Client: My target is a DUF2116 family Zn-ribbon domain-containing protein from Allomuricauda alvinocaridis: MERHCLYCNEPIQGRSDKKFCDDQCRSSYNYNKNAGHSPLVRKIIGILKKNRKIIKELNHGTSGTTKVSREELLAKGFDFDYYTSIYQTRAGDAYFFCFEMGYLKLDNDKILLVVKDNHPLKERDG

My starting binder is a nanobody: QVQLVESGGGLVQVGGSLRLSCVVSGSVRKDYILGWYRQAPGKRREMVADISNGGKADYAGSVKGRFTISRDNAKKTSYLQMNNVKPEDTGVYYCRLLSYNTYWGQGTQVTVSS

This is the structural model for those sequences.
């Protein structure tokens, strides 16, 4: 039975304790193991990105300020348990943000959707 | 600096009418919602009405049919027309501006007497 690389699954030669073809395969395996493949981190990022997209889609126009119902957000799959930051006003109102897209809970199960930015287009060209 | 100034509060008889005004001063770059909230002694501040930049109004059930919110975008002013007032309408009425940030006025007292 031939031994196989733990990363690329190609046959490997050499010492019996060798586990990778080369340093590149070992580095890729360790990178994926430690950075790129955490299921929890990927799940949380996915939730945050979905929340951001939902706010962006519902918050059309030039205003950047739209009132929707809690039910509308939930119907699109919005998850209120996850956000990236909170902005608390002096009066005690809390805006929750998924990146630049935010919300404020209002009376009667209404939600105010807001956008935080005037970022320049050059940041996207990078 | 954004500031909200309410006016028009005072004493009104049960069944009477009163009109509140809220003037927005300062720069607000984005569209905003203007609202009226009230707080009776010993109670939470509660929403009474609000109105979007496009004129869509929402009301608390307790005032629907009796109160009307409106706005004049050129004057940056919100109005609350209070008709057929009841004793439970007594309280401090606050103007609220909702945008990326929240602003509150200082409040104006409304007292409904029999």
């Amino acid at each position: 039975m031939e031994r196989h690389c733990l990363y690329c699954n190609e046959p490997i030669q050499g010492r019996s304790d060798k586990k990778f073809c080369d340093d590149q395969c070992r580095s890729s395996y360790n990178y994926n193991k430690n950075a790129g493949h955490s299921p929890l981190v990927r799940k949380i990022i996915g939730i945050l990105k979905k929340n951001r997209k939902i706010i962006k889609e519902l918050n059309h126009g030039t205003s950047g300020t739209t009132k929707v119902s809690r039910e509308e957000l939930l119907a699109k799959g919005f998850d209120f348990d996850y956000y990236t930051s909170i902005y608390q006003t002096r009066a005690g109102d809390a805006y929750f943000f998924c990146f630049e897209m935010g919300y404020l809970k209002l009376d009667n199960d209404k939600i105010l959707l807001v956008v935080k930015d005037n970022h320049p287009l050059k940041e996207r060209d990078g | 600096q954004v500031q909200l100034v309410e006016s028009g509060g005072g004493l009104v008889q049960v069944g009477g009418s009163l009109r509140l005004s809220c003037v927005v001063s300062g720069s607000v770059r984005k569209d905003y919602i203007l609202g009226w909230y009230r707080q009776a002694p010993g109670k939470r501040r509660e929403m009474v009405a609000d109105i979007s930049n496009g004129g869509k109004a929402d009301y608390a059930g307790s005032v629907k049919g009796r109160f009307t919110i409106s706005r004049d975008n050129a004057k940056k002013t919100s109005y609350l027309q209070m008709n057929n007032v009841k004793p439970e309408d007594t309280g401090v009425y606050y103007c609220r501006l909702l945008s990326y940030n929240t602003y509150w006025g200082q409040g104006t007292q409304v007292t409904v007497s029999s």

How does it sit?

Consultant: The structures and binding effects here, however plausible, are computed rather than measured. Numbering is sequential along each chain, not by an antibody scheme.

The nanobody lies against the target's strands and nearby loops. In CDR1, D31 and I33 meet target S63, T65 and K67, and in CDR2, D50 and D58 form salt bridges with that same lysine. In CDR3, R96 pairs with target D93, L98 rests on target L106 and L112, and S99, N101 and T102 run along target Y87, T89 and Y95. Framework residues M47 and W104 reach target D107 and D93, respectively.

Client: What does L98I do to the interaction, given that leucine's contact with target L106 and L112?

Consultant: It is predicted to loosen it greatly, leaving no reliable pose. Isoleucine is similarly hydrophobic but branches closer to the backbone, so shape may matter here. The starting design remains the template, meaning the best design so far, on which each variant is built.

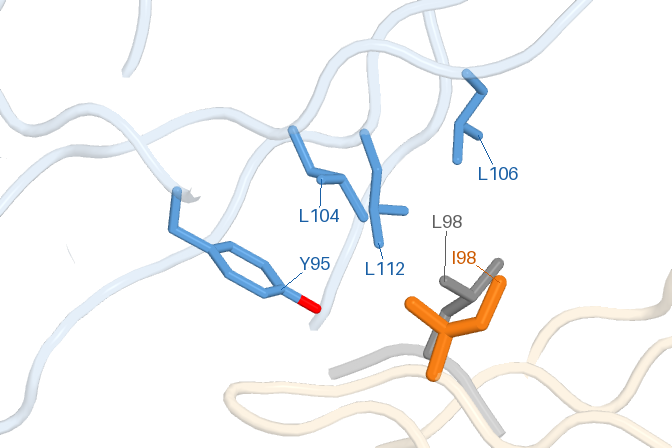
L98I is shown near target Y95, L104, L106 and L112, with the old side chain gray, the new one orange and target residues blue. These views use one predicted model apiece and draw its polar contacts as dashes; some don't hold up in repeat predictions, and the text doesn't count them.

Client: How would you characterise L98Y, at the same leucine patch?

Consultant: Strongly unfavourable: predicted binding suffers, and the nanobody cannot be placed with confidence. A flat ring with a polar tip may fit poorly among the target's leucines.

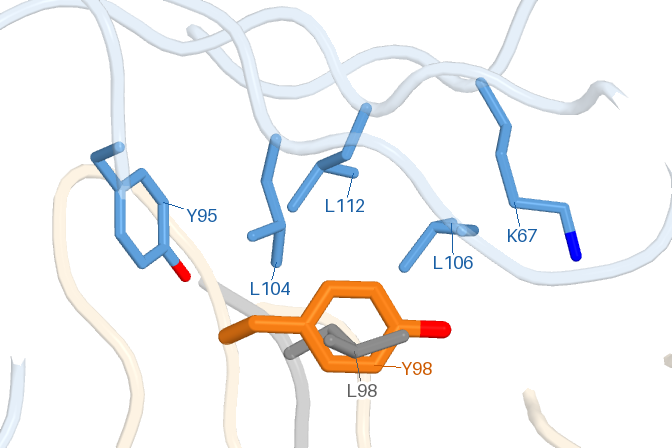
L98Y is shown with target K67, Y95, L104, L106 and L112.

Client: Is it true that D50W with L98F would leave binding unaffected? They replace a partner of target K67 and that same leucine.

Consultant: No, predicted binding drops steeply. No dependable pose emerges. Losing the charge pair or crowding the leucine patch could be responsible, but the effects cannot be separated.

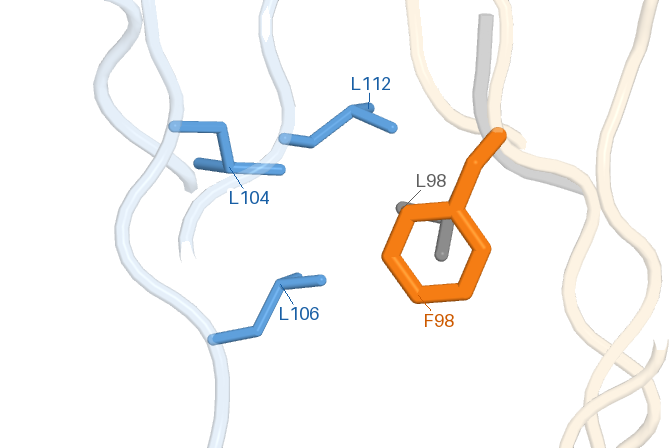
L98F is overlaid on the template's pose beside target L104, L106 and L112.

Client: Binder D58 also pairs with target K67, while N101 hydrogen-bonds to target Y87 and, through the backbone, Y95. Would ordering D58P with N101S give me a better binder?

Consultant: No, a far worse one is expected, with no clear docking arrangement. Proline removes the charge and restricts the backbone, while serine may be too short to reach target Y87. Either could hurt.

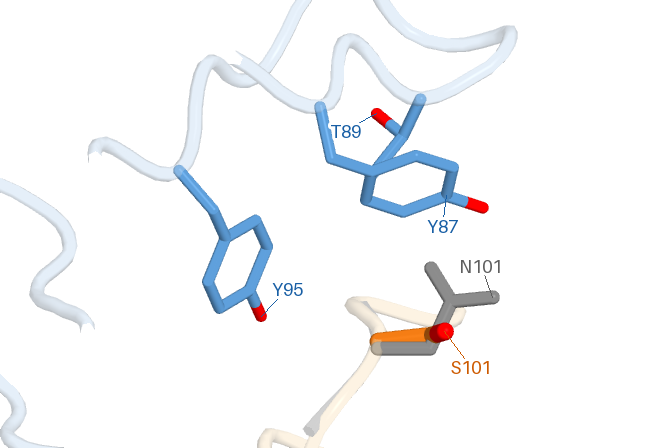
N101S is overlaid on the template's pose near target Y87, T89 and Y95.

Client: How does Y100S with N101D change affinity? Y100 only grazes target T65, Y95, V114 and V115, and N101 leans on target Y87.

Consultant: It probably raises it, according to the predictions, and this variant becomes the template. S100 remains peripheral. D101 keeps the hydrogen bond and packing with target Y87 and adds contact with T89, though the backbone bond to Y95 goes.

Nearby, binder T102 trades its backbone bond to target Y95 for hydrogen bonds to T89 and D93. Binder I33 replaces L98 against target L112, and W104 loses its bond to target D93. The loop may settle more comfortably, but neither substitution can take sole credit.

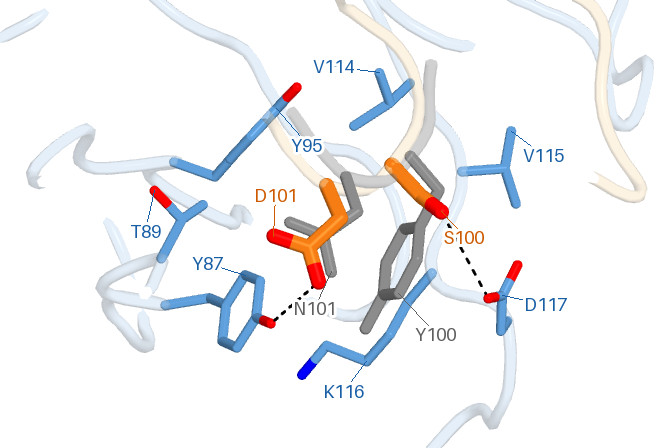
N101D and Y100S are shown among target Y87, T89, Y95, V114 and D117.

Client: Binder S99 makes a backbone hydrogen bond to target Y95. What does S99N do to the interaction?

Consultant: It loosens the modelled interaction. That bond survives, and binder D101 and T102 gain bonds to target Y95, but T102 loses its bonds to target T89 and D93. The longer side chain may nudge the loop away from those partners.

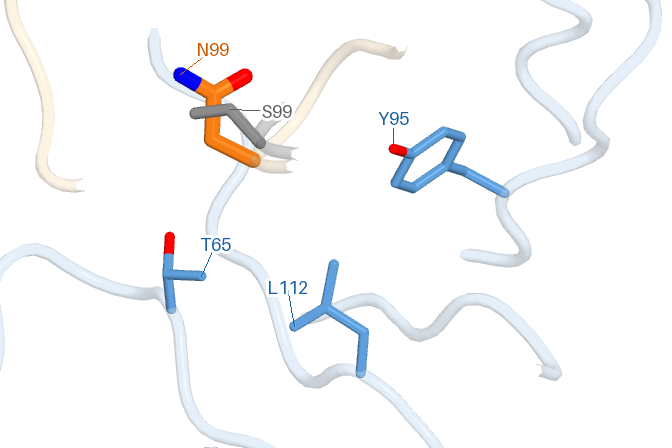
S99N is shown beside target T65, Y95 and L112.

Client: Characterise D50R with S99Y, which alter the partners of target K67 and Y95.

Consultant: Very unfavourable: computed binding suffers badly, and no trustworthy pose remains. Arginine would put a positive charge beside the target's lysine, and tyrosine may crowd the loop. Their separate shares are unknown.

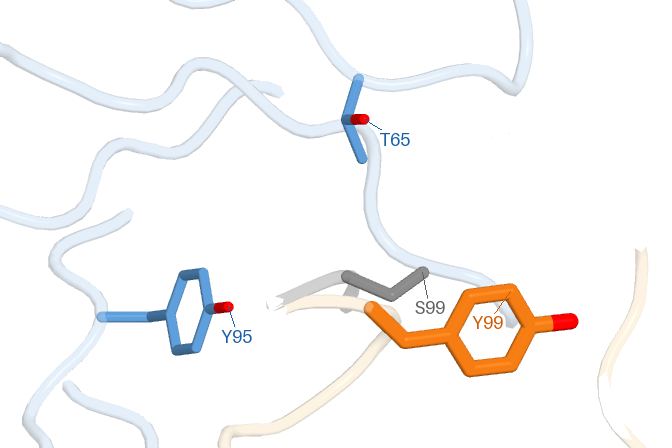
S99Y is overlaid on the template's pose next to target T65 and Y95.

Client: In this template, R29 forms a salt bridge with target D117, and D101 contacts target Y87 and T89. Would R29K with D101T leave binding unaffected?

Consultant: Yes, essentially unaffected in the predictions, so the template stays. K29 finds no lasting partner. T101 still hydrogen-bonds to and rests against target Y87, and adds a backbone bond to Y95. This suggests position 101 need not be charged, although the substitutions could offset each other.

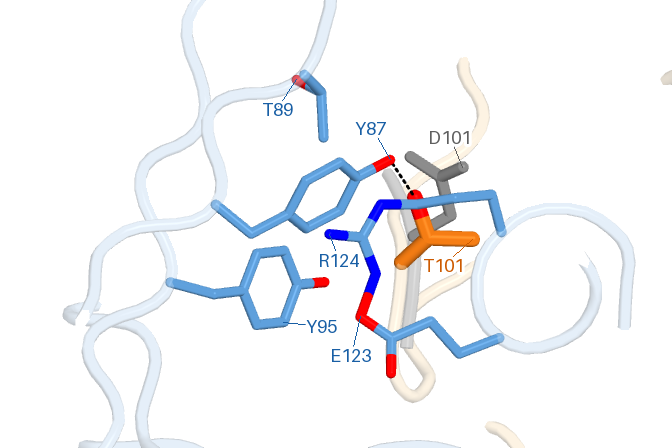
D101T is shown with target Y87, T89, Y95, E123 and R124.

Client: Binder D31 has a backbone hydrogen bond to target T65. Would ordering D31N give me a better binder?

Consultant: No, an equivalent one is predicted, and the template keeps D31. Asparagine preserves the bond. It has much the same shape as aspartate, so the charge appears dispensable.

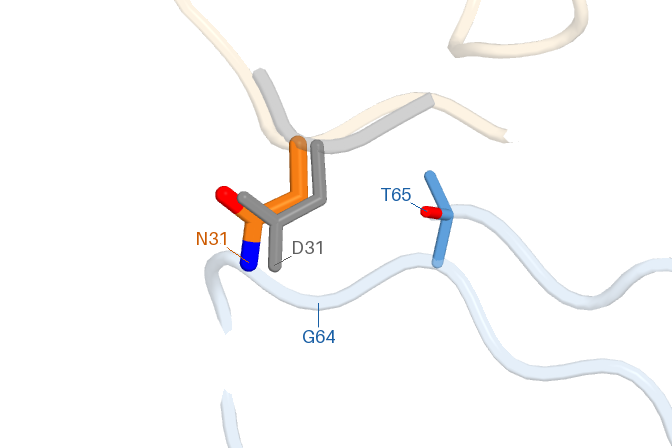
D31N is shown next to target G64 and T65.

Client: How does D50Y with L98G change affinity? The old residues meet target K67 and L106, respectively.

Consultant: It probably lowers it sharply, as modelled, and the placement becomes uncertain. Tyrosine cannot form the salt bridge, and glycine has no side chain to cover the leucine patch, so either anchor, or both, may fail.

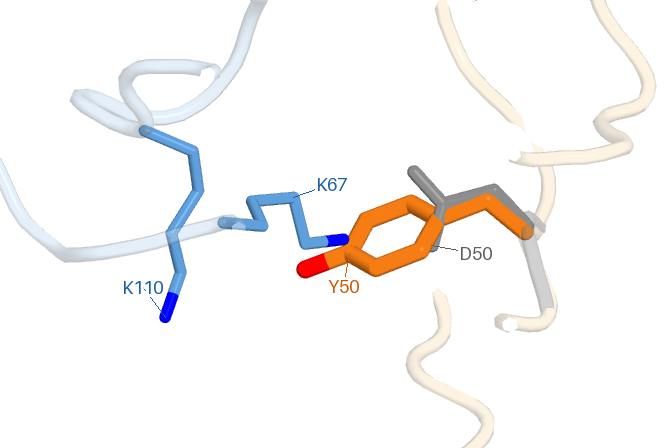
D50Y is overlaid on the template's pose near target K67 and K110.

Client: What does R29L with D101G do to the interaction? Those positions touch target D117, and Y87 and T89, respectively.

Consultant: It loosens the predicted interaction considerably. The pose shifts, L29 merely brushes target L121, and G101 makes a backbone bond to target Y95 but leaves Y87 and T89. Binder K30 also loses a salt bridge to target D117, and T102 its hydrogen bonds to target T89 and D93. Since losing the R29 bridge is tolerated in the earlier pair, glycine is the likelier cause, though it is not isolated.

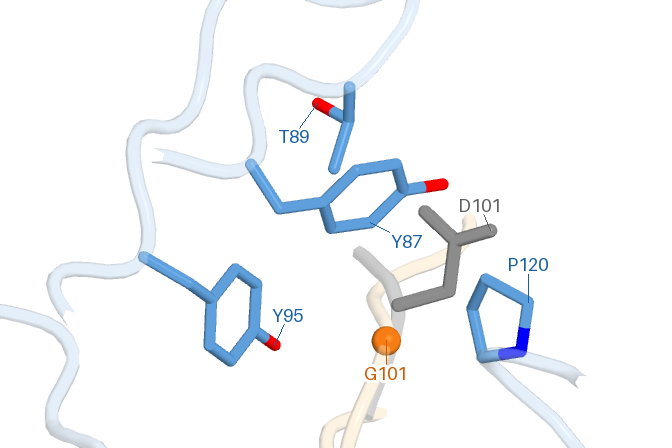
D101G is shown with target Y87, T89, Y95 and P120.

Client: How would you characterise L98W? In this template the leucine rests on target L106.

Consultant: Unfavourable: modelled binding suffers. Tryptophan spans target L104, L106 and L112, but the nanobody moves. Despite new contacts, such as binder Y37 bonding to target D107, I33 leaves target K67, M47 loses its backbone bond to target D107, and K30 parts from target D117. Broader local packing seems to cost fit elsewhere. Size alone cannot explain this position, since tryptophan retains a pose where isoleucine, on the earlier template, does not.

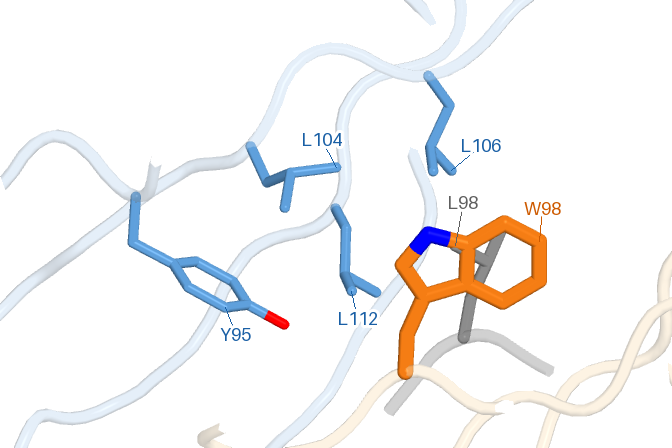
L98W is shown against target Y95, L104, L106 and L112.

Client: Binder R96 pairs with target D93, while S100 skims target Y87, Y95, V114 and D117. Is it true that R96H with S100I leaves binding unaffected?

Consultant: No, binding is expected to fall a long way, with no convincing pose. Histidine is shorter and mostly neutral, so it probably forfeits the salt bridge. Isoleucine could also disturb the loop.

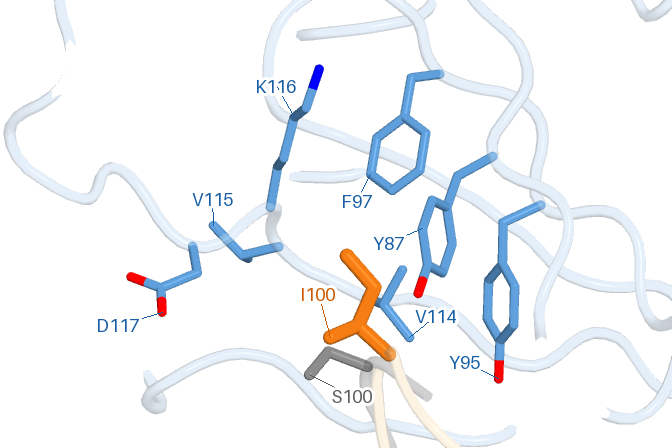
S100I is shown among target Y87, Y95, F97, V114 and D117.

Client: Would ordering D31Y, at the backbone bond to target T65, give me a better binder?

Consultant: No, the prediction is a worse one. Y31 lies against target S63 but gives up that bond. Binder K30 loses its bridge to target D117, and T102 its bonds to target T89 and D93. With asparagine tolerated here, the ring's bulk is a likelier cause than the lost charge.

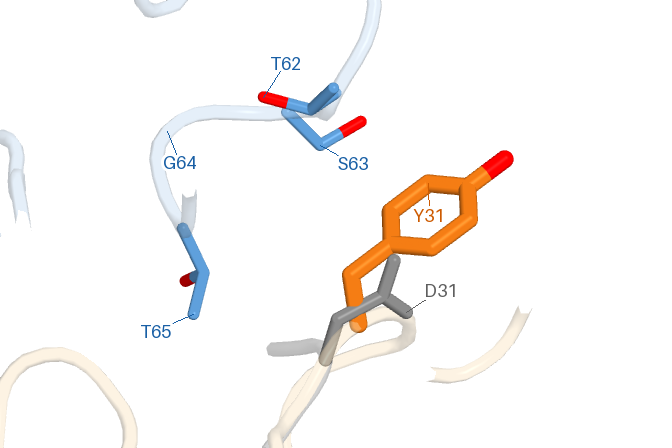
D31Y is shown beside target T62, S63, G64 and T65.

Client: Binder T102 hydrogen-bonds to target T89 and D93 and nestles against them and Y95. How does T102S change affinity?

Consultant: Predicted affinity rises, and this variant becomes the template. Serine keeps all those contacts, while binder L98 regains target L112 and D101 gains a backbone bond to target Y95. Removing the methyl group while keeping the hydroxyl may let the loop satisfy its side-chain and backbone partners together.

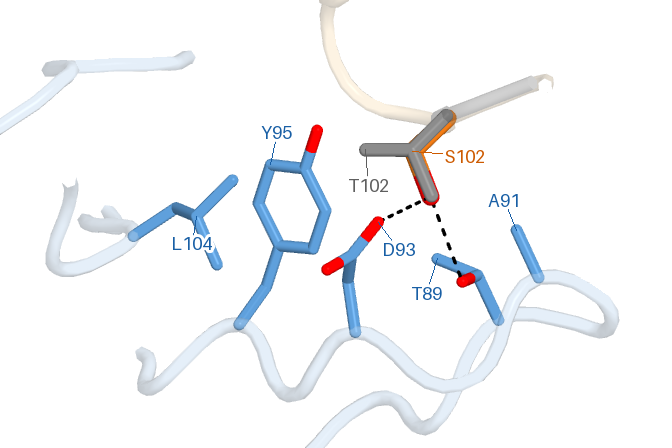
T102S is shown with target T89, A91, D93, Y95 and L104.

Client: Binder R29 now only grazes target D117 and N118, and S100 lightly touches the area around target Y95 and V114. What does R29K with S100T do to the interaction?

Consultant: Nothing notable; the computed interaction holds, and the template stays. K29 has no persistent contact and T100 remains marginal, which may explain why these conservative substitutions matter little.

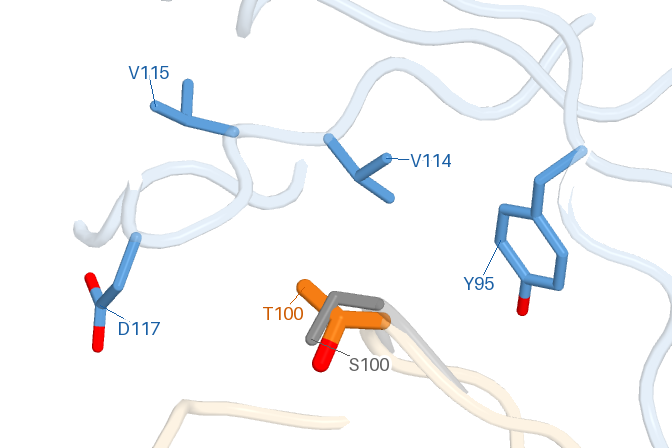
S100T is shown near target Y95, V114, V115 and D117.

Client: Which design comes out best overall?

Consultant: The one carrying Y100S, N101D and T102S, which has a confidently modelled interface and is predicted to bind far better than the start: QVQLVESGGGLVQVGGSLRLSCVVSGSVRKDYILGWYRQAPGKRREMVADISNGGKADYAGSVKGRFTISRDNAKKTSYLQMNNVKPEDTGVYYCRLLSSDSYWGQGTQVTVSS

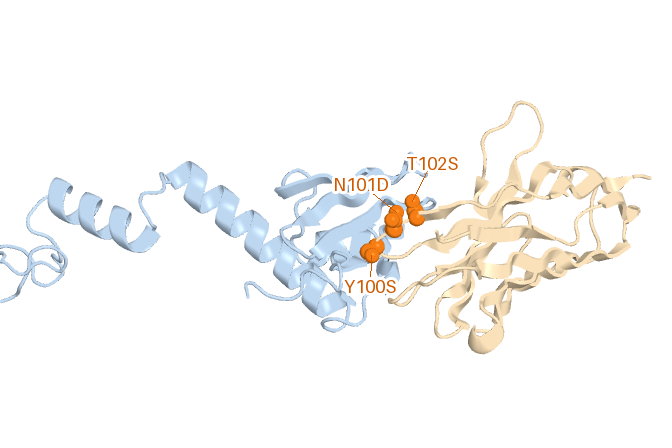
The whole final complex is shown with the target pale blue, the binder pale orange and the side chains from Y100S, N101D and T102S as orange spheres.

Client: So what does this target want from a binder?

Consultant: The predictions favour leucine at binder position 98, against target L104, L106 and L112, with complementary charges around it: aspartates at 50 and 58 for target K67, and arginine at 96 for target D93. The case for those charges is less direct, because each is changed only alongside another residue.

Along CDR3, they favour compact polar side chains: serine at 99 beside target Y95, serine or threonine at 100, aspartate or threonine at 101 to bond with target Y87, and serine at 102 for target T89 and D93. In CDR1, aspartate or asparagine at 31 preserves the backbone bond to target T65, and 29 accepts lysine.

They disfavour replacing L98, even with isoleucine, enlarging S99, putting tyrosine at 31 and, less certainly, trimming 101 to serine or glycine. A larger side chain that touches more of the target can still lower predicted binding if it unseats the rest of the interface.